# A nanobody against the propanediol dehydratase medium subunit

The starting design was a 116-residue nanobody (VHH), modelled with all three CDR loops against the medium subunit of propanediol dehydratase from Actinomycetes.

Target sequence: MTGPGERPAVLVHRQRGAPPEVLREVCAGVEEEGVPVEVVDAPDGLTATALAHAAAQASRLEVGIGVDAAGATAVHHAKLPVDRPPATGRAEATAPDRRRIGRTGARVVKNLPLD

Starting binder: QLQLVESGGGLVQAGGSMRLSCAASGSIRSIWTGWHRQAPGKQRELVAAIYLGGTYYDDSVKGRFTISRDNTKNTVYLQMNSLKVEDTAVYYCARFARGGGGRYYWGQGTQVTVSS

A model of the two together, with the target as the first chain:
Amino acid sequence: MTGPGERPAVLVHRQRGAPPEVLREVCAGVEEEGVPVEVVDAPDGLTATALAHAAAQASRLEVGIGVDAAGATAVHHAKLPVDRPPATGRAEATAPDRRRIGRTGARVVKNLPLD
Amino acid sequence: QLQLVESGGGLVQAGGSMRLSCAASGSIRSIWTGWHRQAPGKQRELVAAIYLGGTYYDDSVKGRFTISRDNTKNTVYLQMNSLKVEDTAVYYCARFARGGGGRYYWGQGTQVTVSS
């Protein structure tokens, strides 16, 4: 049995209370770009950006997405400073914007530029 | 039943170092595990956490505290350097439950007291 983190995937770290509709759209955005995604439950007390950065550090693809309890989102890369996420989304973002966050995560994987 | 056993707390002078340990009765490899602290009269706050190769630190401890994990011993460590009086608190090891819902399993806590 393959454990979490053993397969290359974008990791989505979600906090307790993260709205299911946000998670659905974010994951769909990653998947529609052809990139595997895994959802991992994460502790309270982190911002979406911090969640995303820790997720990126844990991901074999070096890309992570954070979803906080309010539904705010962030995309991050393991090699970037924590305060420089490639993309973020507000809690009140629309469904298309949430989908775009997921697509952005997948596109960061595909472009793996270490600029 | 999952158990978390903290050790390593005690009294230390400001500027000193201390290492806390948290031994888990089950695997912690693919589960968020970390340390929270609660100072008198304050809410419990997340200090540091680890999931696989990913770590998180509260801004108040960055550069001074290091979280690490030994998967063969199912043990999480918190190395605390350059300790300050404001680090005084009960430190709790916490393991996050799988499957949504966000339940924590908590240790009993270990007192850390930093004197000037």

Numbering is sequential along each chain and follows no antibody scheme. In CDR1, R29 formed a salt bridge with target E6, and W32 lay against target H13, A42, P43 and A54. CDR2 placed Y51 on target H13, V40 and A58, and Y56 on target L46 and A50. CDR3 followed the target's D41 to D44 stretch and reached its R16.

All structures and binding outcomes here were computed, not measured. Each mutant was made from the best design so far, called the reference, and compared with it.

## The CDR1 edge and CDR3

S30Y+G54S+R98Y had a predicted affinity similar to that of the reference. Y30 traded serine's hydrogen bond to the target P4 backbone for one to target E6, and packed against both residues. Y98 also reached target P4, and S54 bonded to the backbone of target A54. Binder L46, T55 and Y56, however, lost contacts with target L46, Q57 and A50, respectively. Gains and losses may have cancelled, and the edits were not kept.

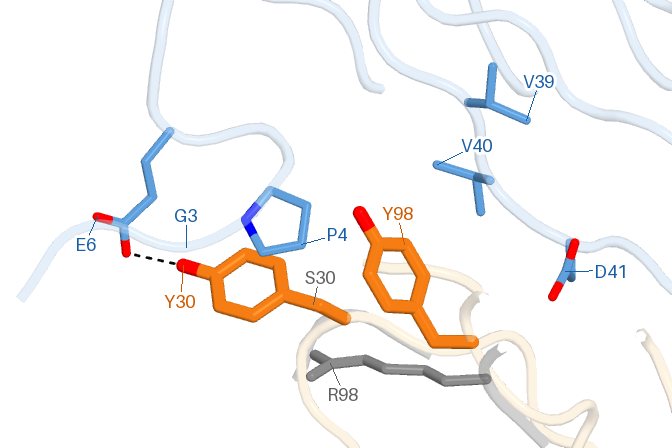
S30Y and R98Y near target P4, E6 and D41, with old side chains in gray, new ones in orange and target residues in blue. In every panel, a dashed line is a polar contact in that particular model; only those that persist from model to model count as bonds in the text.

On prediction, G102S+Y104W made binding stronger. W104 kept tyrosine's packing on target P43 but lost its hydrogen bond to the target D44 backbone. S102 only grazed target R16, to which the glycine backbone had bonded. The broader indole may have covered the proline ring better, although neither edit was tested alone. This mutant became the reference.

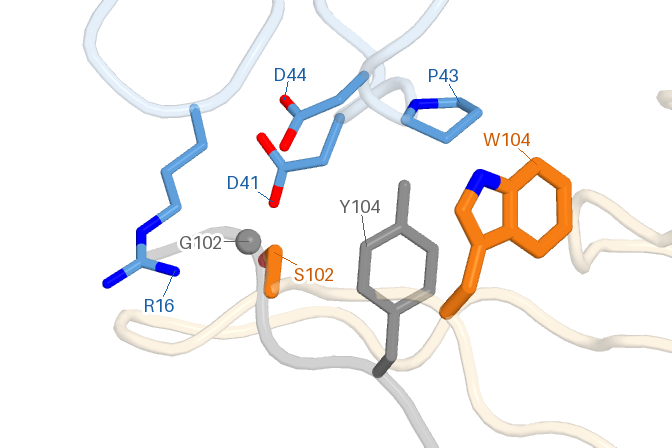
Y104W and G102S beside target R16, D41, P43 and D44.

## CDR2 and the patch around target P43

For G54A+T55A+F96P, the computed verdict was a loss. F96 had spanned target D41, A42 and P43, whereas proline reached only D41. The binder's new A54 packed on the target's A54, but the backbone hydrogen bond from binder position 55 to target Q57 disappeared. Binder W32 picked up a bond to target H13 and W104 a contact with target A42, evidently without making up the difference. Proline may also have constrained the base of CDR3.

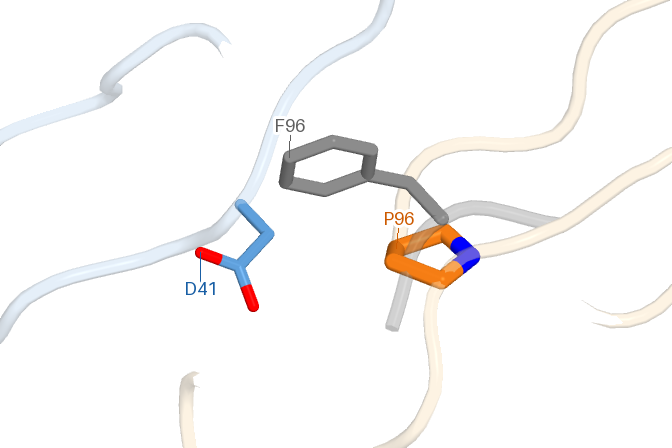
F96P near target D41, with the old binder laid onto the new pose.

Y51L+L52H+Y56F was dropped, as it was predicted to bind far worse. Leucine did not reproduce the packing of Y51 on target H13, V40 and A58. H52 lay against target Q57 and A58, but F56 kept target L46 while losing A50, and binder T55 lost its bond to target Q57. Removing the flat ring at position 51 was one plausible cause among several.

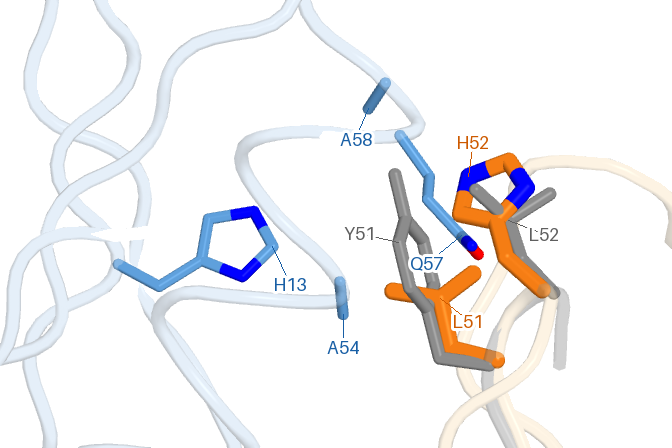
Y51L and L52H near target H13, A54, Q57 and A58, with the old binder laid onto the new pose.

F96L was expected to gain affinity for the target. Leucine kept the packing on target A42 and P43 and gave up the contact with D41. A smaller aliphatic side chain may have fitted this nonpolar patch more easily than phenylalanine, while still covering the residues that proline had missed. As a lone edit, F96L could be credited with the gain, and it entered the reference.

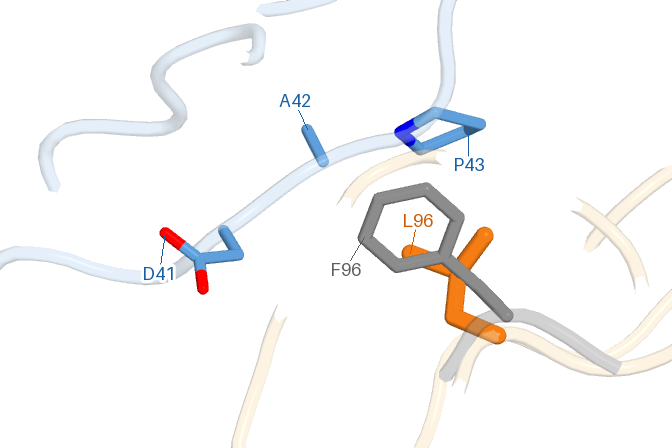
F96L beside target D41, A42 and P43.

## Around target H13 and the CDR3 tip

W32F+S102Y, applied to this binder, yielded a far looser predicted binder. In the reference, W32 bridged target H13, A42, P43 and A54, while S102 bonded to the backbone of target R16 and A42 and rested on P43. The mutant could not be placed reliably, so its contacts were unknown. A smaller ring may have underfilled the central site, or tyrosine may have crowded CDR3.

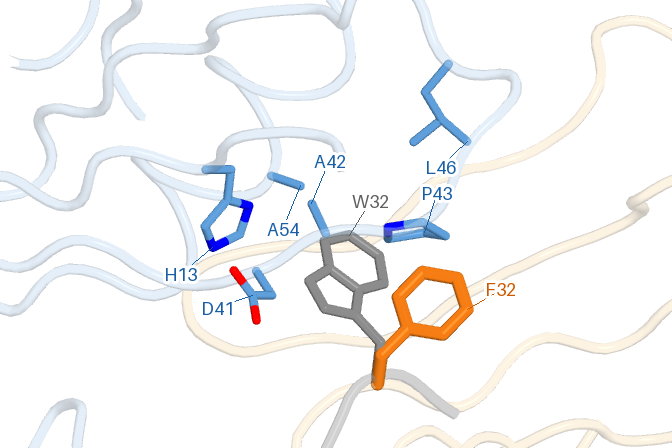
W32F among target H13, A42, P43 and A54, with the mutant laid onto the earlier design's pose.

T33M+Y51H+G53D had higher predicted affinity than the reference. Y51 had been resting on target V40 and A58; H51 kept V40 and both packed on and hydrogen-bonded to target H13. Position 33 made no lasting target contact before or after, and position 53 only brushed target Q57 and A58. Elsewhere, binder R29 gained packing on target E6, and the backbones of G99 and S102 bonded to target D41 and D44. The compact, polar histidine ring was the likeliest contributor, though it was not isolated. All three edits were carried forward.

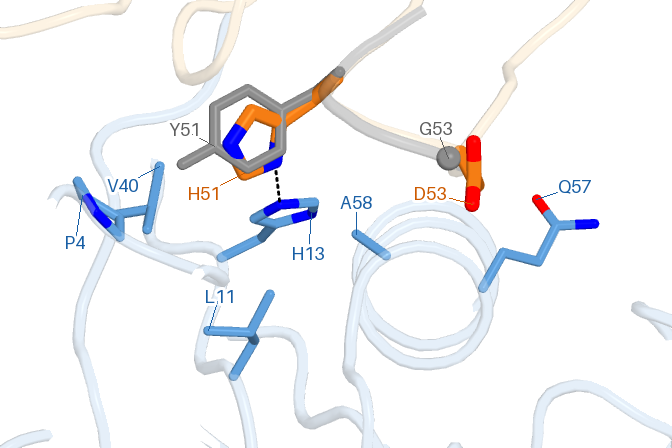
Y51H and G53D near target H13, V40, Q57 and A58.

On prediction, R29S+H51Y+G101D made binding weaker. S29 lost the salt bridge to target E6, and Y51 packed on target H13 and V40 without histidine's hydrogen bond. G101 had paired backbone to backbone with target A42 and D44, whereas D101 only skimmed target R16, forming no salt bridge. Binder S102 gained packing on that arginine, but the backbone bonds from G99 and S102 were lost. Polar contacts had thus suffered in every CDR.

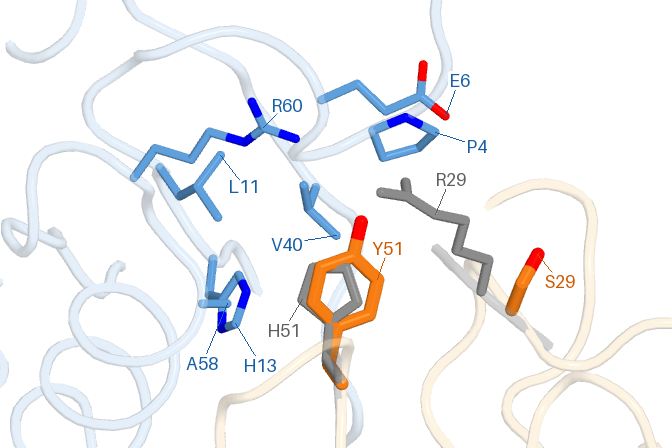
H51Y and R29S near target E6, H13, V40 and R60.

For T55S+G100A, the computed verdict was a large loss. S55 preserved the backbone bond to target Q57, and position 100 had little direct contact in either form. The changes lay nearby: binder G99 lost its bond to target D41, G101 its bond to target A42, and W32 its packing on target A54, although S30 gained contact with target P4. Glycine allows backbone angles that alanine disfavors, so one added methyl group may have reshaped the CDR3 turn.

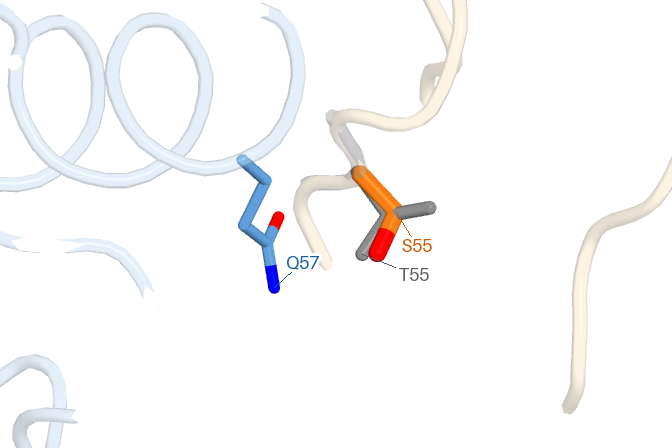
T55S beside target Q57.

## CDR1 and the target's N-terminal loop

M33T+H51Y+S102G was predicted to bind worse and was dropped. These edits restored three starting residues. T33, like methionine, stayed off the target; Y51 exchanged target H13 for A58; and G102 lacked serine's backbone bond to target D44. Binder S30 gained packing on target P4, but R29 let go of target E6 and L52 of target G5. Those distant losses suggested a small shift in how the binder sat.

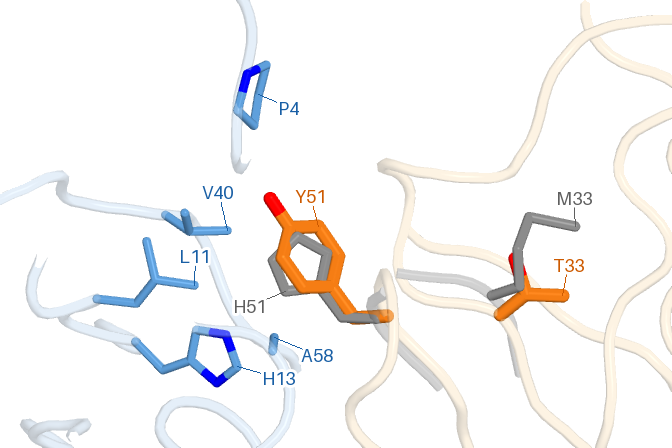
H51Y and M33T with target P4, L11, H13, V40 and A58.

S30M was expected to lose affinity for the target. Serine had only grazed target G3, P4 and E6, while methionine packed on G3 and P4. The contacts did not explain the loss, but they showed that added packing at this edge need not help. The reference kept S30.

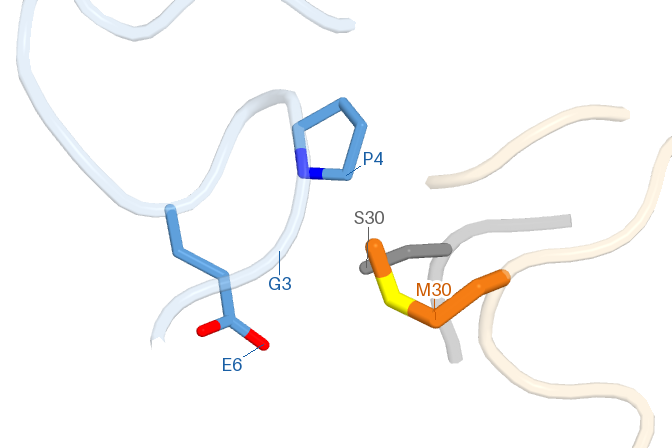
S30M beside target G3, P4 and E6.

## The CDR2 and CDR3 turns

G54V+G99Y+G100V yielded a far looser binder in the prediction. Binder G54 had sat lightly against the target helix at A54, Q57 and A58, while G99 bonded through its backbone to target D41, with G100 alongside. No dependable bound arrangement emerged for the mutant. Replacing three glycines with branched or aromatic residues probably crowded the interface or strained the turns.

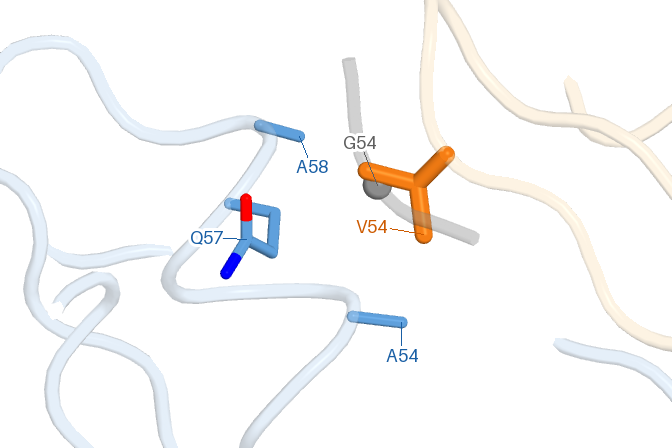
Binder G54V facing target A54, Q57 and A58.

R29S+H51Y+L52G had lower predicted affinity than the reference. The salt bridge to target E6 and the hydrogen bond to target H13 were again lost, and G52 had no side chain to replace leucine's packing on target G5 and A58. In CDR3, G99 and G101 lost their backbone bonds to target D41, A42 and D44. New packing of binder L96 on target D41, and bonds from S102 to the backbone of target R16 and A42, apparently did not compensate.

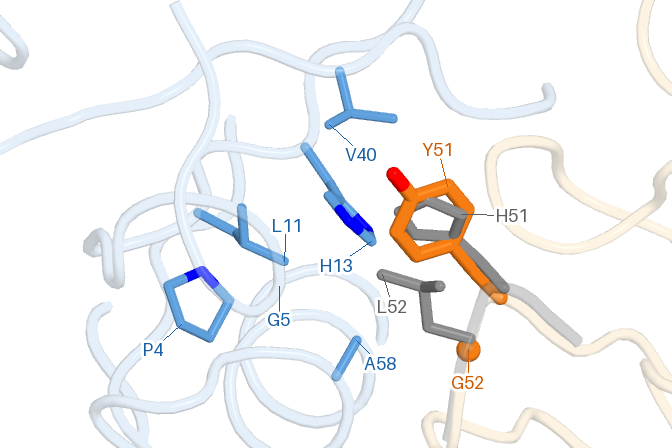
H51Y and L52G near target G5, H13, V40 and A58.

On prediction, G54A+G99W made binding much weaker. The model gave no trustworthy placement, so the fate of the backbone bond from binder G99 to target D41 could not be read. A bulky indole in the CDR3 turn was a likely problem, although alanine against the target helix may have contributed.

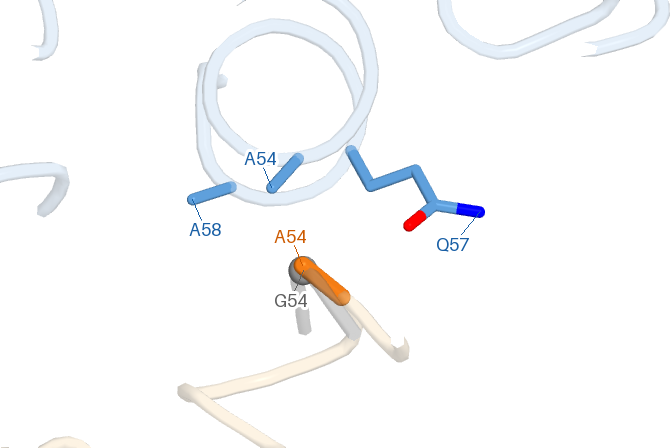
Binder G54A facing target A54, Q57 and A58.

For G54L+T55Y+R103K, the computed verdict was a large loss. Binder T55 had supplied a backbone bond to target Q57, and R103 had sat near the like charge of target R16, a pairing that lysine would not neutralize. The mutant's position on the target was too uncertain to assign contacts. Two larger side chains in the CDR2 turn may have left too little room for the helix.

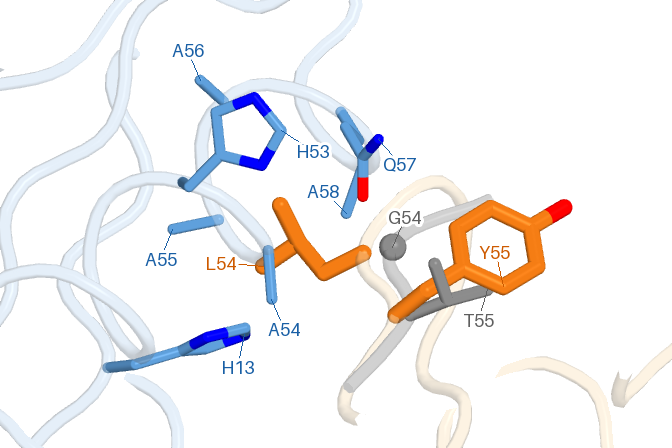
Binder G54L and T55Y near target H13, A54, Q57 and A58, with the mutant laid onto the earlier design's pose.

H51Y+D53G+G100D was dropped, with worse modelled binding. Y51 lay on target V40 and A58 and no longer engaged H13, while position 53 remained marginal. D100 only brushed target R16. Binder S102 gained contacts with target R16 and P43, but L52 lost target G5, and G99 and G101 lost their bonds to target D41 and A42. As at position 101, aspartate in this turn came with lost backbone bonds and no new salt bridge.

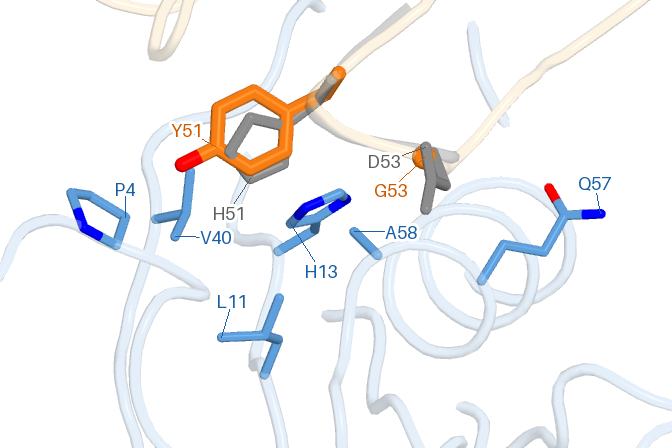
H51Y and D53G near target H13, V40, Q57 and A58.

## The whole interface

The best design was the reference carrying T33M+Y51H+G53D+F96L+G102S+Y104W. It was predicted to bind far better than the starting design, and its interface was modelled with confidence.

Final binder: QLQLVESGGGLVQAGGSMRLSCAASGSIRSIWMGWHRQAPGKQRELVAAIHLDGTYYDDSVKGRFTISRDNTKNTVYLQMNSLKVEDTAVYYCARLARGGGSRWYWGQGTQVTVSS

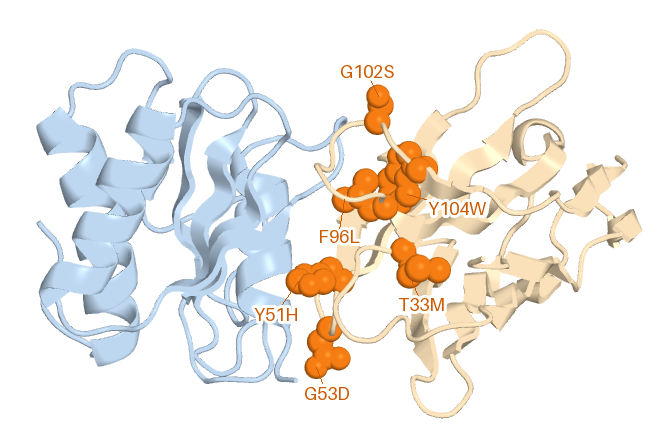
The final complex, with the target in pale blue, the binder in pale orange and side chains that differ from the start as orange spheres.

The predictions favored nonpolar cover for target A42 and P43, supplied by a large aromatic at binder position 32, leucine at 96 and, over P43, tryptophan at 104. Only the leucine's benefit was shown in isolation. Against target H13 and V40, they favored a small hydrogen-bonding ring at binder position 51; every mutant that restored tyrosine fared worse, though always alongside other edits. Around this center, the favored binder kept positively charged R29 on target E6, hydrophobic L52 on target G5 and A58, the T55 backbone on target Q57, and aromatic Y56 on target L46 and A50.

Along target D41 to D44, the predictions favored backbone hydrogen bonds from a CDR3 turn of small residues, with glycines at 99 to 101 and serine at 102. They disfavored methionine at binder position 30 and, on the evidence of combined edits, side chains in that glycine run, hydrophobic replacements for G54, proline at 96 and a smaller ring at 32. Overall, they favored a close fit around target H13 and P43, with the neighboring binder turns kept small enough to lie against the surface.